The target is a plasmid stabilization system protein from Alphaproteobacteria.

Target sequence: MAFRLTPQAEMDIEEIASFIAVDSPSAAAGWYEKMLRRCRRLGEMPGLGVSRPEVRGGLRSLAAGNSLILYRQAADGAAEIVRVVHGARKWQDLLDG

Starting minibinder: NEYENLTEEELEKKIKKADKEARELQREFLERAKGIESAEAKQYGLEMSRFLMRLAAKKAKKGKKESLKQALELLQLAKKSVKKGIEILEEAQ

Folding the sequences together gives this model.
């Protein structure tokens, strides 16, 4: 099974990594490395996260350190990463837009 | 850190050199990756390194000395990532 990122998820990841890199380029690289490993894991095991029907049918979430990965299983079986949220943000409002 | 006493001009020269070296390593990775299926190798050799190089370019565009030092650090990390990808390919054969 594979994973793919939506354009918005790619932008989320770049924004978060850029934010971390202000303090530490090394920490940003480490964070990105872990994020990719988690996305690959979701491609292998799409059921790993928690179902979130109260937000949107078919949506699932997986905690990854201080980040939350929002994803769905696409019709072809791939894990589609919809959004990535960093810290304790209220992420439900991000999906309403 | 090791870049603390460098001028902006010296940092820009080092950034250009590190960027060229990272691109050369990526070409070597792609050549060696022909016929080898490894998601982990591609993670380090392509995805990770390309991301770090994009971030370095953004930092370098700001032009401030601190941003240039960060850009150079990111490029060295990108080179290290490509080398790890190549090592994974060699272990997979």
């Amino acid at each position: 099974m594979a994973f793919r990122l939506t354009p918005q998820a790619e932008m989320d990841i770049e924004e978060i990594a850029s934010f971390i890199a202000v303090d530490s380029p090394s920490a940003a690289a480490g964070w990105y490395e872990k994020m990719l490993r988690r996305c690959r894991r979701l491609g292998e095991m799409p059921g790993l996260g928690v179902s979130r029907p109260e937000v949107r049918g078919g949506l699932r979430s997986l905690a990854a350190g201080n980040s939350l990965i929002l994803y769905r299983q696409a019709a072809d079986g791939a894990a589609e990463i919809v959004r990535v949220v960093h810290g304790a943000r209220k992420w439900q409002d991000l999906l309403d837009g | 850190n090791e870049y603390e006493n460098l001028t902006e001009e010296e940092l820009e020269k080092k950034i250009k050199k590190a960027d060229k070296e990272a691109r050369e390593l990526q070409r070597e990775f792609l050549e060696r990756a022909k016929g080898i299926e490894s998601a982990e190798a591609k993670q380090y050799g392509l995805e990770m390194s390309r991301f770090l190089m994009r971030l370095a370019a953004k930092k370098a565009k700001k032009g401030k000395k601190e941003s240039l030092k960060q850009a150079l650090e990111l490029l060295q990390l990108a080179k290290k990532s490509v080398k790890k990808g190549i090592e994974i390919l060699e272990e997979a054969q």

Nothing here was measured at the bench; all structures and effects on binding are computed predictions.

## Mutant 1: Q70Y/L77S

Q70Y/L77S changed two residues on binder helix 3. Both had rested on target Pro25, and Gln70 also hydrogen-bonded to the backbone of target Val22. Built from the starting parent, this mutant was predicted to be a far weaker binder. It could not be placed reliably on the target, so neither edit could be singled out.

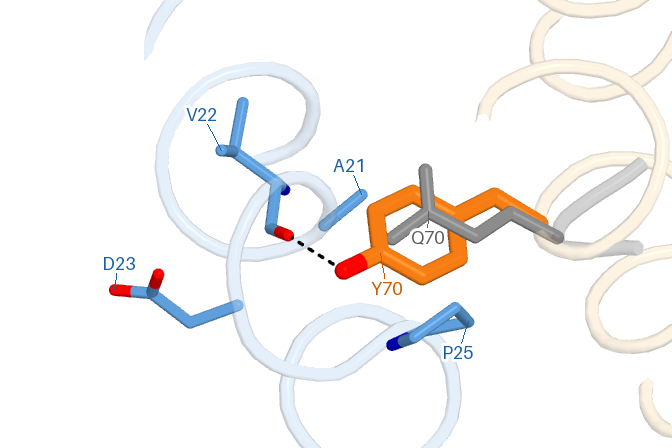
Q70Y near target Val22 and Pro25, with the old side chain gray, the new one orange and target residues blue. These views use one predicted model apiece and draw its polar contacts as dashes; some don't hold up in repeat predictions, and the text doesn't count them.

## Mutant 2: F51L/E73V

F51L/E73V replaced Phe51 on binder helix 2, which lay against target Ile13, Glu14, Ala17 and Tyr32, and Glu73 on helix 3, which touched target Pro25. Predicted binding afterward was sharply reduced. No dependable pose emerged. Losing the broad aromatic contact was one plausible cause, but either edit could have contributed.

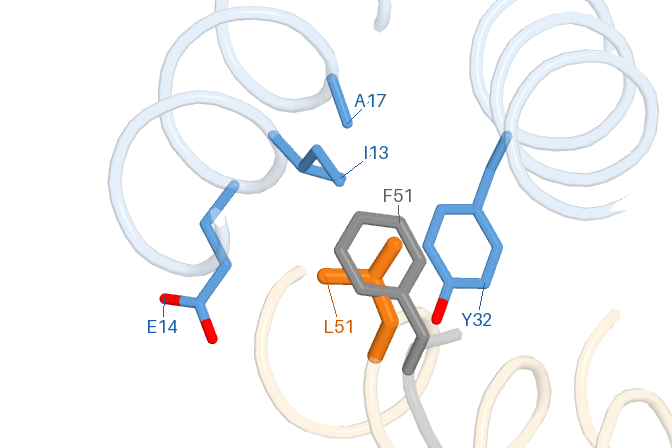
F51L among target Ile13, Glu14, Ala17 and Tyr32.

## Mutant 3: R54E/L55I

On binder helix 2, Arg54 formed a salt bridge with target Glu14, and Leu55 leaned on target Ser18. Once R54E/L55I was introduced, the modelled binder became much weaker. Glu54 put a negative charge beside target Glu14, Ile55 only grazed the surface, and binder Gln70 lost its packing against target Pro25. Charge repulsion probably played a part.

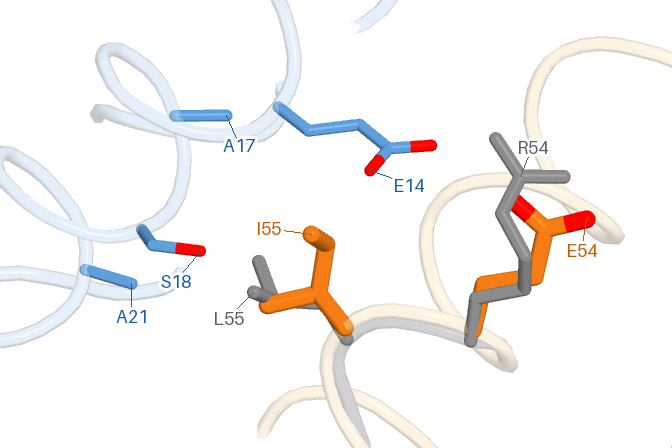
R54E/L55I beside target Glu14, Ala17, Ser18 and Ala21.

## Mutant 4: R54D

R54D swapped the same arginine, the partner of target Glu14, for a shorter acid. Against the parent, it lost on predicted affinity. Asp54 made no lasting target contact, which suggested that giving up the salt bridge was costly even without close repulsion.

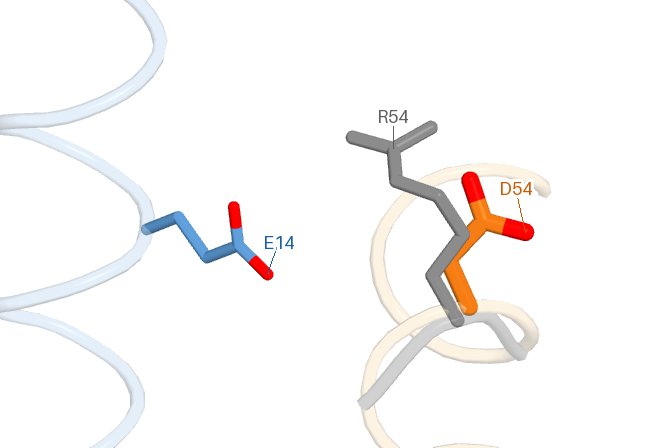
R54D next to target Glu14.

## Mutant 5: Y44R/S81T

Y44R/S81T altered Tyr44 on binder helix 2, which packed against and hydrogen-bonded to target Glu33, and Ser81 on helix 3, which had no stable target contact. Computed affinity worsened greatly. The pose was too uncertain to explain why, though the tyrosine's place at the interface made it the likelier suspect.

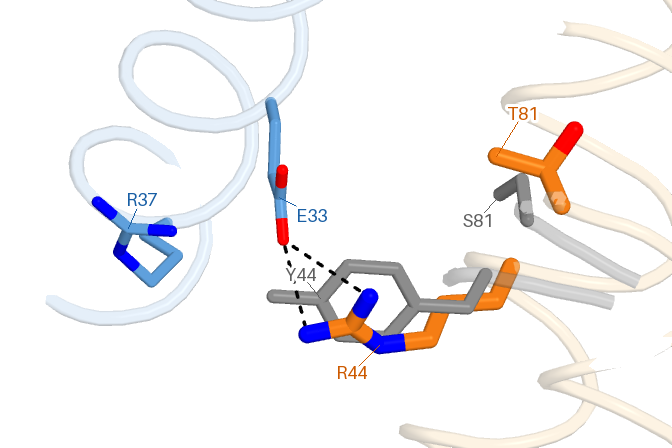
Y44R/S81T, shown with target Glu33 and Arg37.

## Mutant 6: F51V

F51V put a small branched side chain where the binder's ring had spanned target Ile13, Glu14, Ala17 and Tyr32. The mutant was predicted to bind more weakly than the parent. Val51 kept only target Tyr32, presumably because it was too short to cover the rest of the patch.

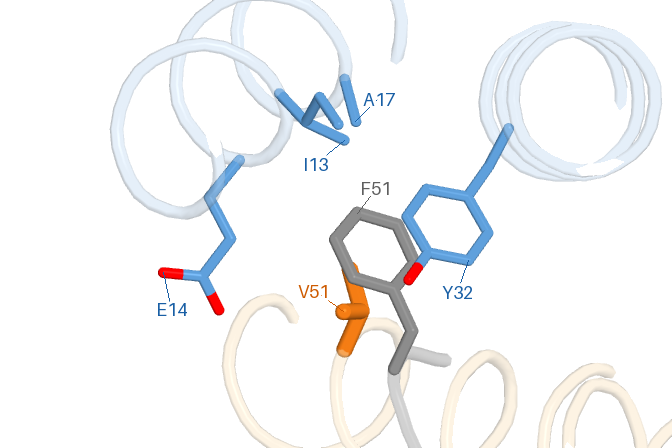
F51V facing target Ile13, Glu14, Ala17 and Tyr32.

## Mutant 7: L77T

L77T replaced a binder leucine that sat against target Pro25. Modelled binding fell after this edit. Thr77 held no steady contact, and a shorter, more polar side chain was probably a poor match for the proline's nonpolar ring.

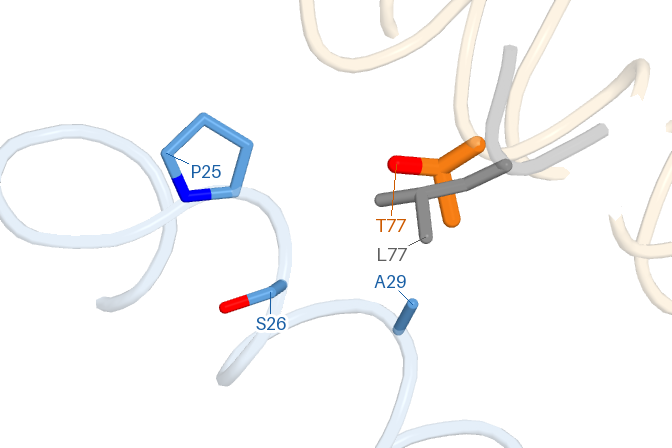
L77T near target Pro25, Ser26 and Ala29.

## Mutant 8: L74F

Leu74, on binder helix 3, packed against target Pro25 alone. With L74F in place, the design became a tighter binder in the prediction. Phe74 reached target Ala21, Pro25 and Ala28, although binder Leu55 loosened from target Ser18. The larger ring likely covered these small nonpolar residues more fully. This mutant became the parent.

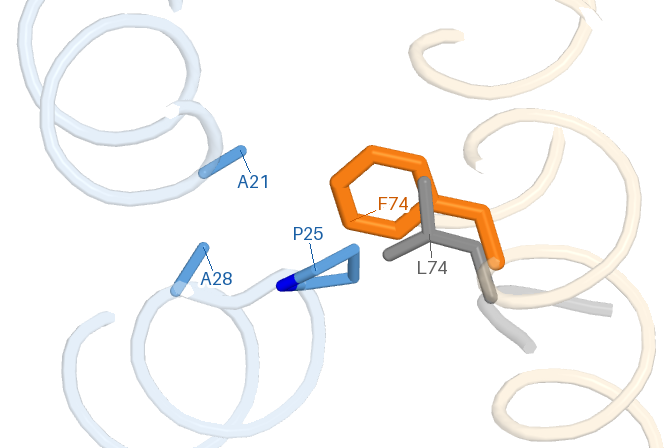
L74F with target Ala21, Pro25 and Ala28.

## Mutant 9: A39S/F74M

A39S/F74M changed Ala39 on binder helix 2, which just brushed target Arg40, and Phe74, which covered target Ala21, Pro25 and Ala28. Against the new parent, it lost heavily on predicted affinity. Ser39 remained marginal, while Met74 retained only target Pro25. That pointed toward the missing ring, though neither edit was tested alone.

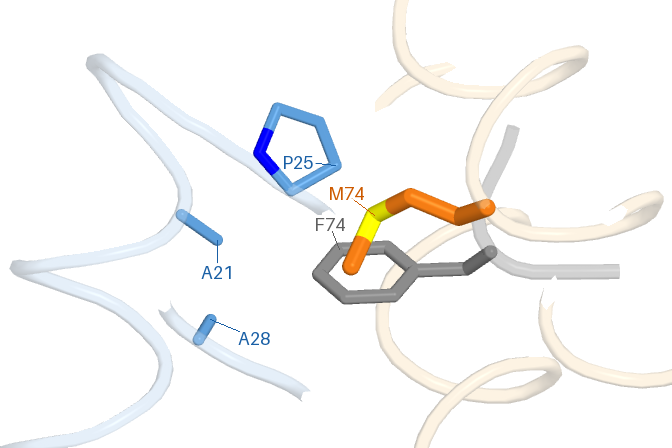
F74M beside target Ala21, Pro25 and Ala28.

## Mutant 10: Y44R

Next came Y44R alone, removing the binder tyrosine that engaged target Glu33. Predicted affinity dropped steeply. Instead of pairing with that glutamate, Arg44 lay against target Arg40, and binder Gln43 lost its contacts with target Leu36 and Arg40. The adjacent positive charges may have unsettled this end of the interface.

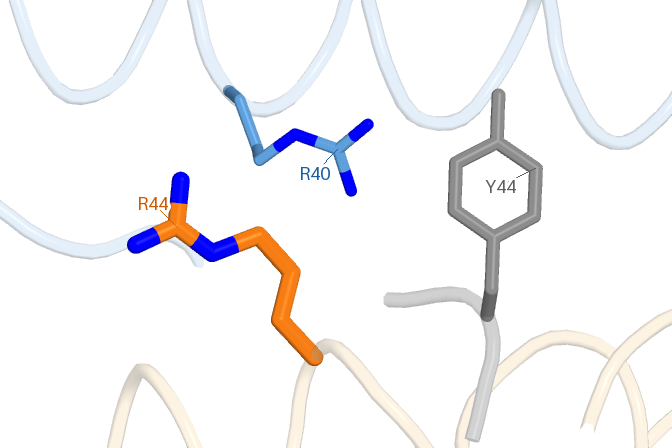
Y44R near target Arg40, with the old binder laid onto the new pose.

## Mutant 11: E73F/L77M

E73F/L77M replaced two binder residues that both touched target Pro25. The mutant was expected to be a much weaker binder than its parent. Both new side chains were hydrophobic, yet no reliable pose was found, leaving the cause unresolved.

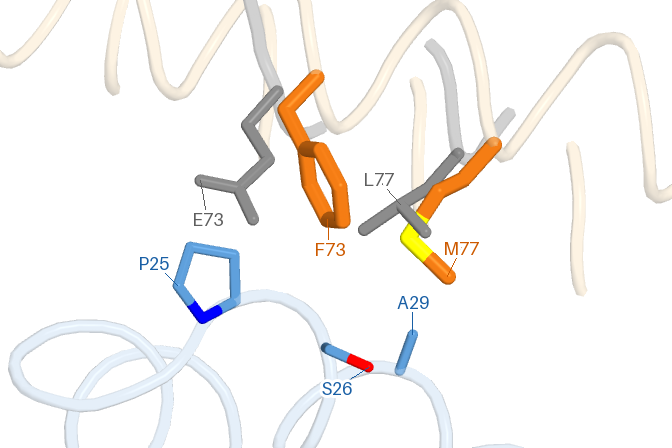
E73F/L77M around target Pro25, Ser26 and Ala29.

## Mutant 12: F74Y/L77I

F74Y/L77I added a hydroxyl to the binder ring lying over target Ala21, Pro25 and Ala28, and reshaped the leucine touching target Pro25. Computed binding was greatly reduced. Tyr74 lost target Ala28, Ile77 shifted to target Ser26 and Ala29, and binder Phe51 lost target Ile13. Together, two conservative edits seemed to disturb the fit across both helices.

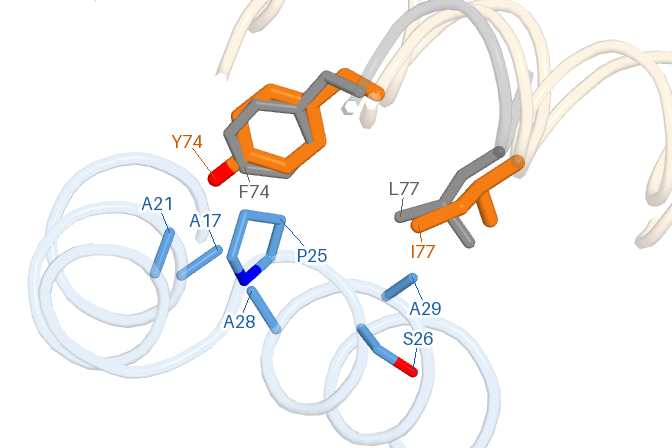
F74Y/L77I with target Ala21, Pro25, Ser26, Ala28 and Ala29.

## Mutant 13: F51V

F51V was tried again, now alongside binder Phe74, removing the ring that contacted target Ile13, Glu14, Ala17 and Tyr32. Once it was introduced, predicted binding became far weaker. The complex had no trustworthy pose, and Phe74 apparently could not make up for the missing ring.

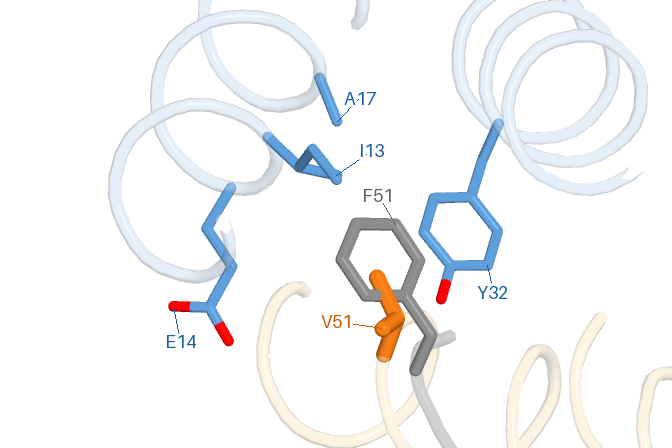
F51V beside target Ile13, Glu14, Ala17 and Tyr32.

## Mutant 14: F74Y

F74Y by itself changed the binder phenylalanine resting on target Ala21, Pro25 and Ala28. It trailed the parent by a wide margin in predicted affinity. Tyr74 kept target Pro25 and Ala28 but lost Ala21. The hydroxyl may have been hard to fit, or costly to strip of water, on this nonpolar patch.

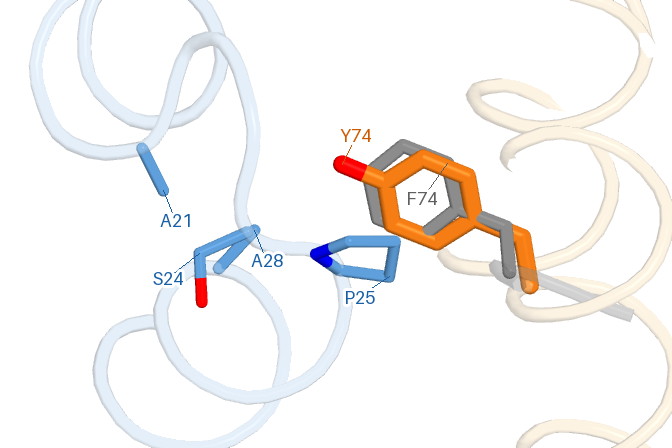
F74Y near target Ala21, Ser24, Pro25 and Ala28.

## Mutant 15: A39K/Q43S

A39K/Q43S edited binder helix 2, where Ala39 skimmed target Arg40, and Gln43 packed against target Leu36 and hydrogen-bonded to Arg40. Computed affinity was roughly maintained, and the parent was kept. Lys39 grazed target Met1, and Ser43 scarcely reached target Leu36 and Arg40. These sparse contacts did not explain the tie.

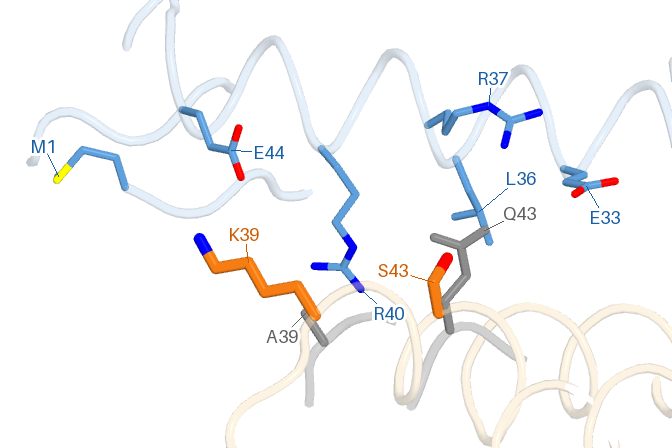
A39K/Q43S with target Met1, Leu36 and Arg40.

## Mutant 16: Q43N

Q43N shortened the binder amide that contacted target Leu36 and Arg40. This mutant was modelled as a weaker binder than the parent. Asn43 made only glancing contact with either residue. Lost reach may have mattered, but it was not the whole story, since serine had been tolerated alongside A39K.

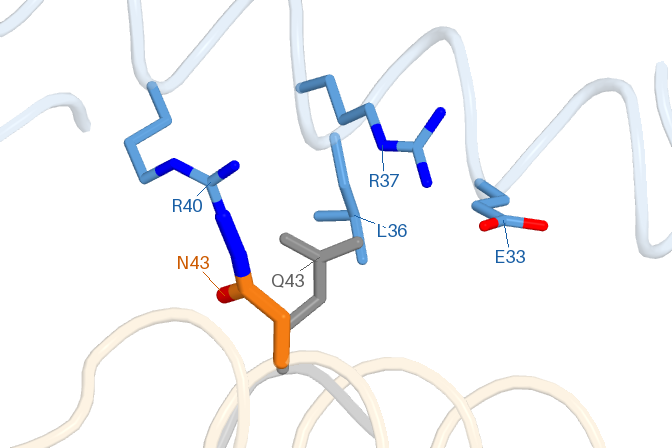
Q43N facing target Glu33, Leu36, Arg37 and Arg40.

## Mutant 17: E73I

E73I made the binder glutamate beside target Pro25 hydrophobic. Predicted binding afterward was much reduced. Ile73 still touched the proline, but binder Phe74 lost target Ala28. The branched side chain may have nudged its neighbour, though that small shift hardly accounted for so large a loss.

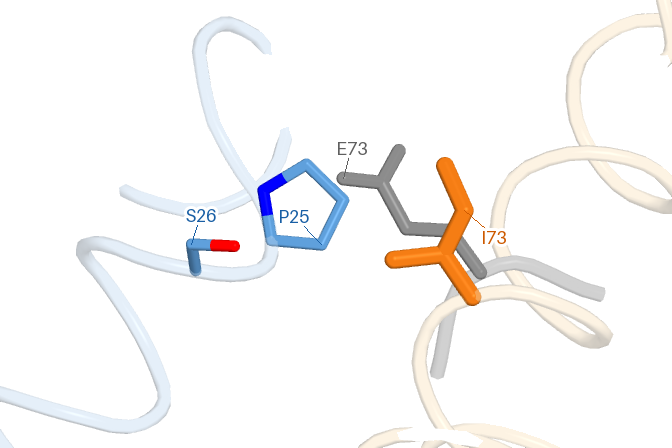
E73I next to target Pro25 and Ser26.

## Mutant 18: Q43M

Q43M replaced the binder glutamine contacting target Leu36 and Arg40 with a nonpolar side chain of similar length. With this edit, the design became a tighter predicted binder. Met43 packed against target Leu36 and Arg37, and binder Tyr44 gained a hydrogen bond to Arg37. Hydrophobic packing probably helped outweigh the lost bond to target Arg40. The new parent carried L74F/Q43M.

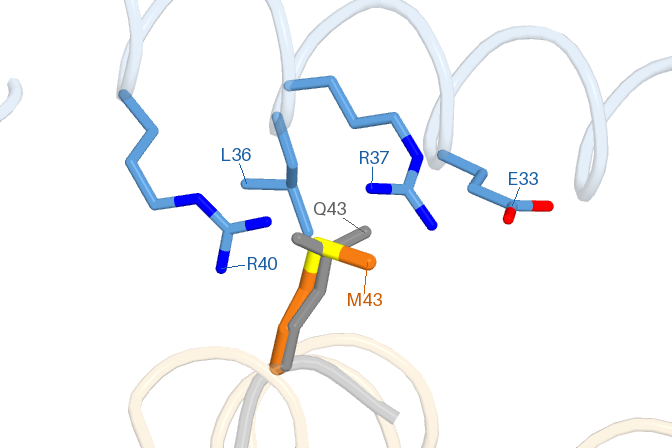
Q43M among target Glu33, Leu36, Arg37 and Arg40.

## Mutant 19: E47G/L55E

E47G/L55E changed two lightly engaged residues on binder helix 2. Glu47 brushed target Phe3, Tyr32 and Leu36, while Leu55 grazed target Glu14, Ala17 and Ser18. Against the parent, the mutant won on predicted affinity, and both edits were kept.

Glu55 packed against target Ala21, and Gly47 lightly touched target Glu14 and Tyr32. Binder Ala39 and Glu40 gained contact with target Phe3, and Glu40 also met target Arg40. In exchange, binder Met43 left target Arg37, and binder Tyr44 lost its hydrogen bonds to target Glu33 and Arg37. Removing the side chain at 47 may have let the helix settle differently, but neither edit was isolated.

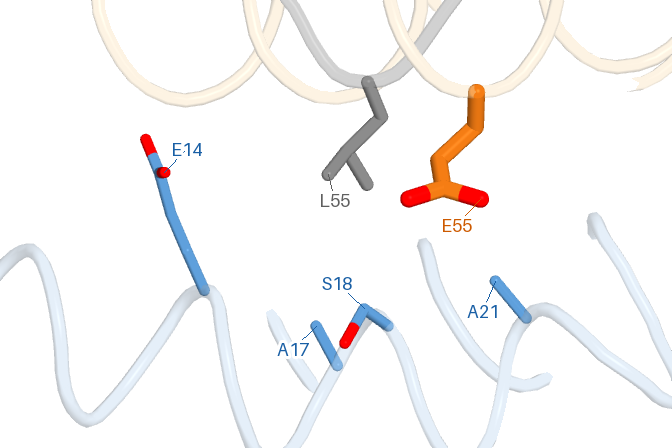
L55E near target Glu14, Ala17, Ser18 and Ala21.

## What the predictions favor

The best design was mutant 19, carrying Q43M/E47G/L55E/L74F. It was predicted to bind far better than the start, with a confidently modelled interface.

Final sequence: NEYENLTEEELEKKIKKADKEARELQREFLERAKGIESAEAKMYGLGMSRFLMREAAKKAKKGKKESLKQALEFLQLAKKSVKKGIEILEEAQ

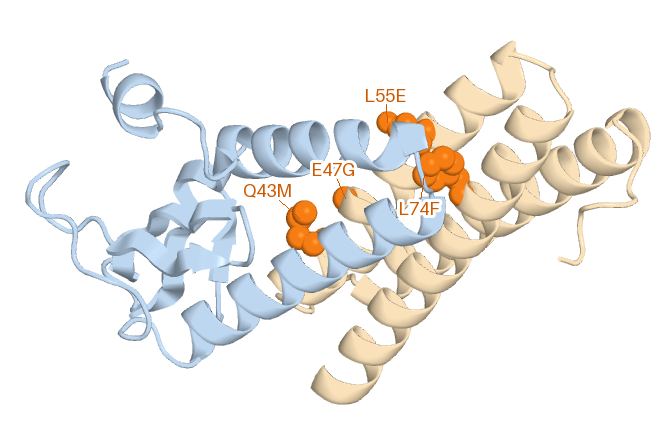
The final complex, with the target pale blue, the binder pale orange and side chains that differ from the start as orange spheres.

The predictions favor two phenylalanines on the binder: Phe51 against target Glu14, Ala17, Ser18 and Tyr32, and Phe74 over target Ala21 and Pro25. Binder Gln70, Glu73 and Leu77 complete the packing around that proline. Position 43 does best with a long nonpolar side chain, and the final Met43 reached target Leu5, Glu10, Tyr32 and Leu36. Binder Tyr44 covers target Glu33 and Leu36, while binder Met48 and Leu52, never varied, meet target Ala29.

Among polar contacts, the predictions favor a positive charge at binder position 54, opposite target Glu14. The final model also paired binder Glu40 with target Arg40 and hydrogen-bonded binder Lys59 to the backbone of target Val22, though neither position was edited. Binder Gly47 and Glu55 are supported only as a pair.

On the binder, the predictions argue against an acid at 54, arginine at 44, asparagine at 43, isoleucine at 73, smaller side chains at 51 or 77, and a hydroxyl on the ring at 74.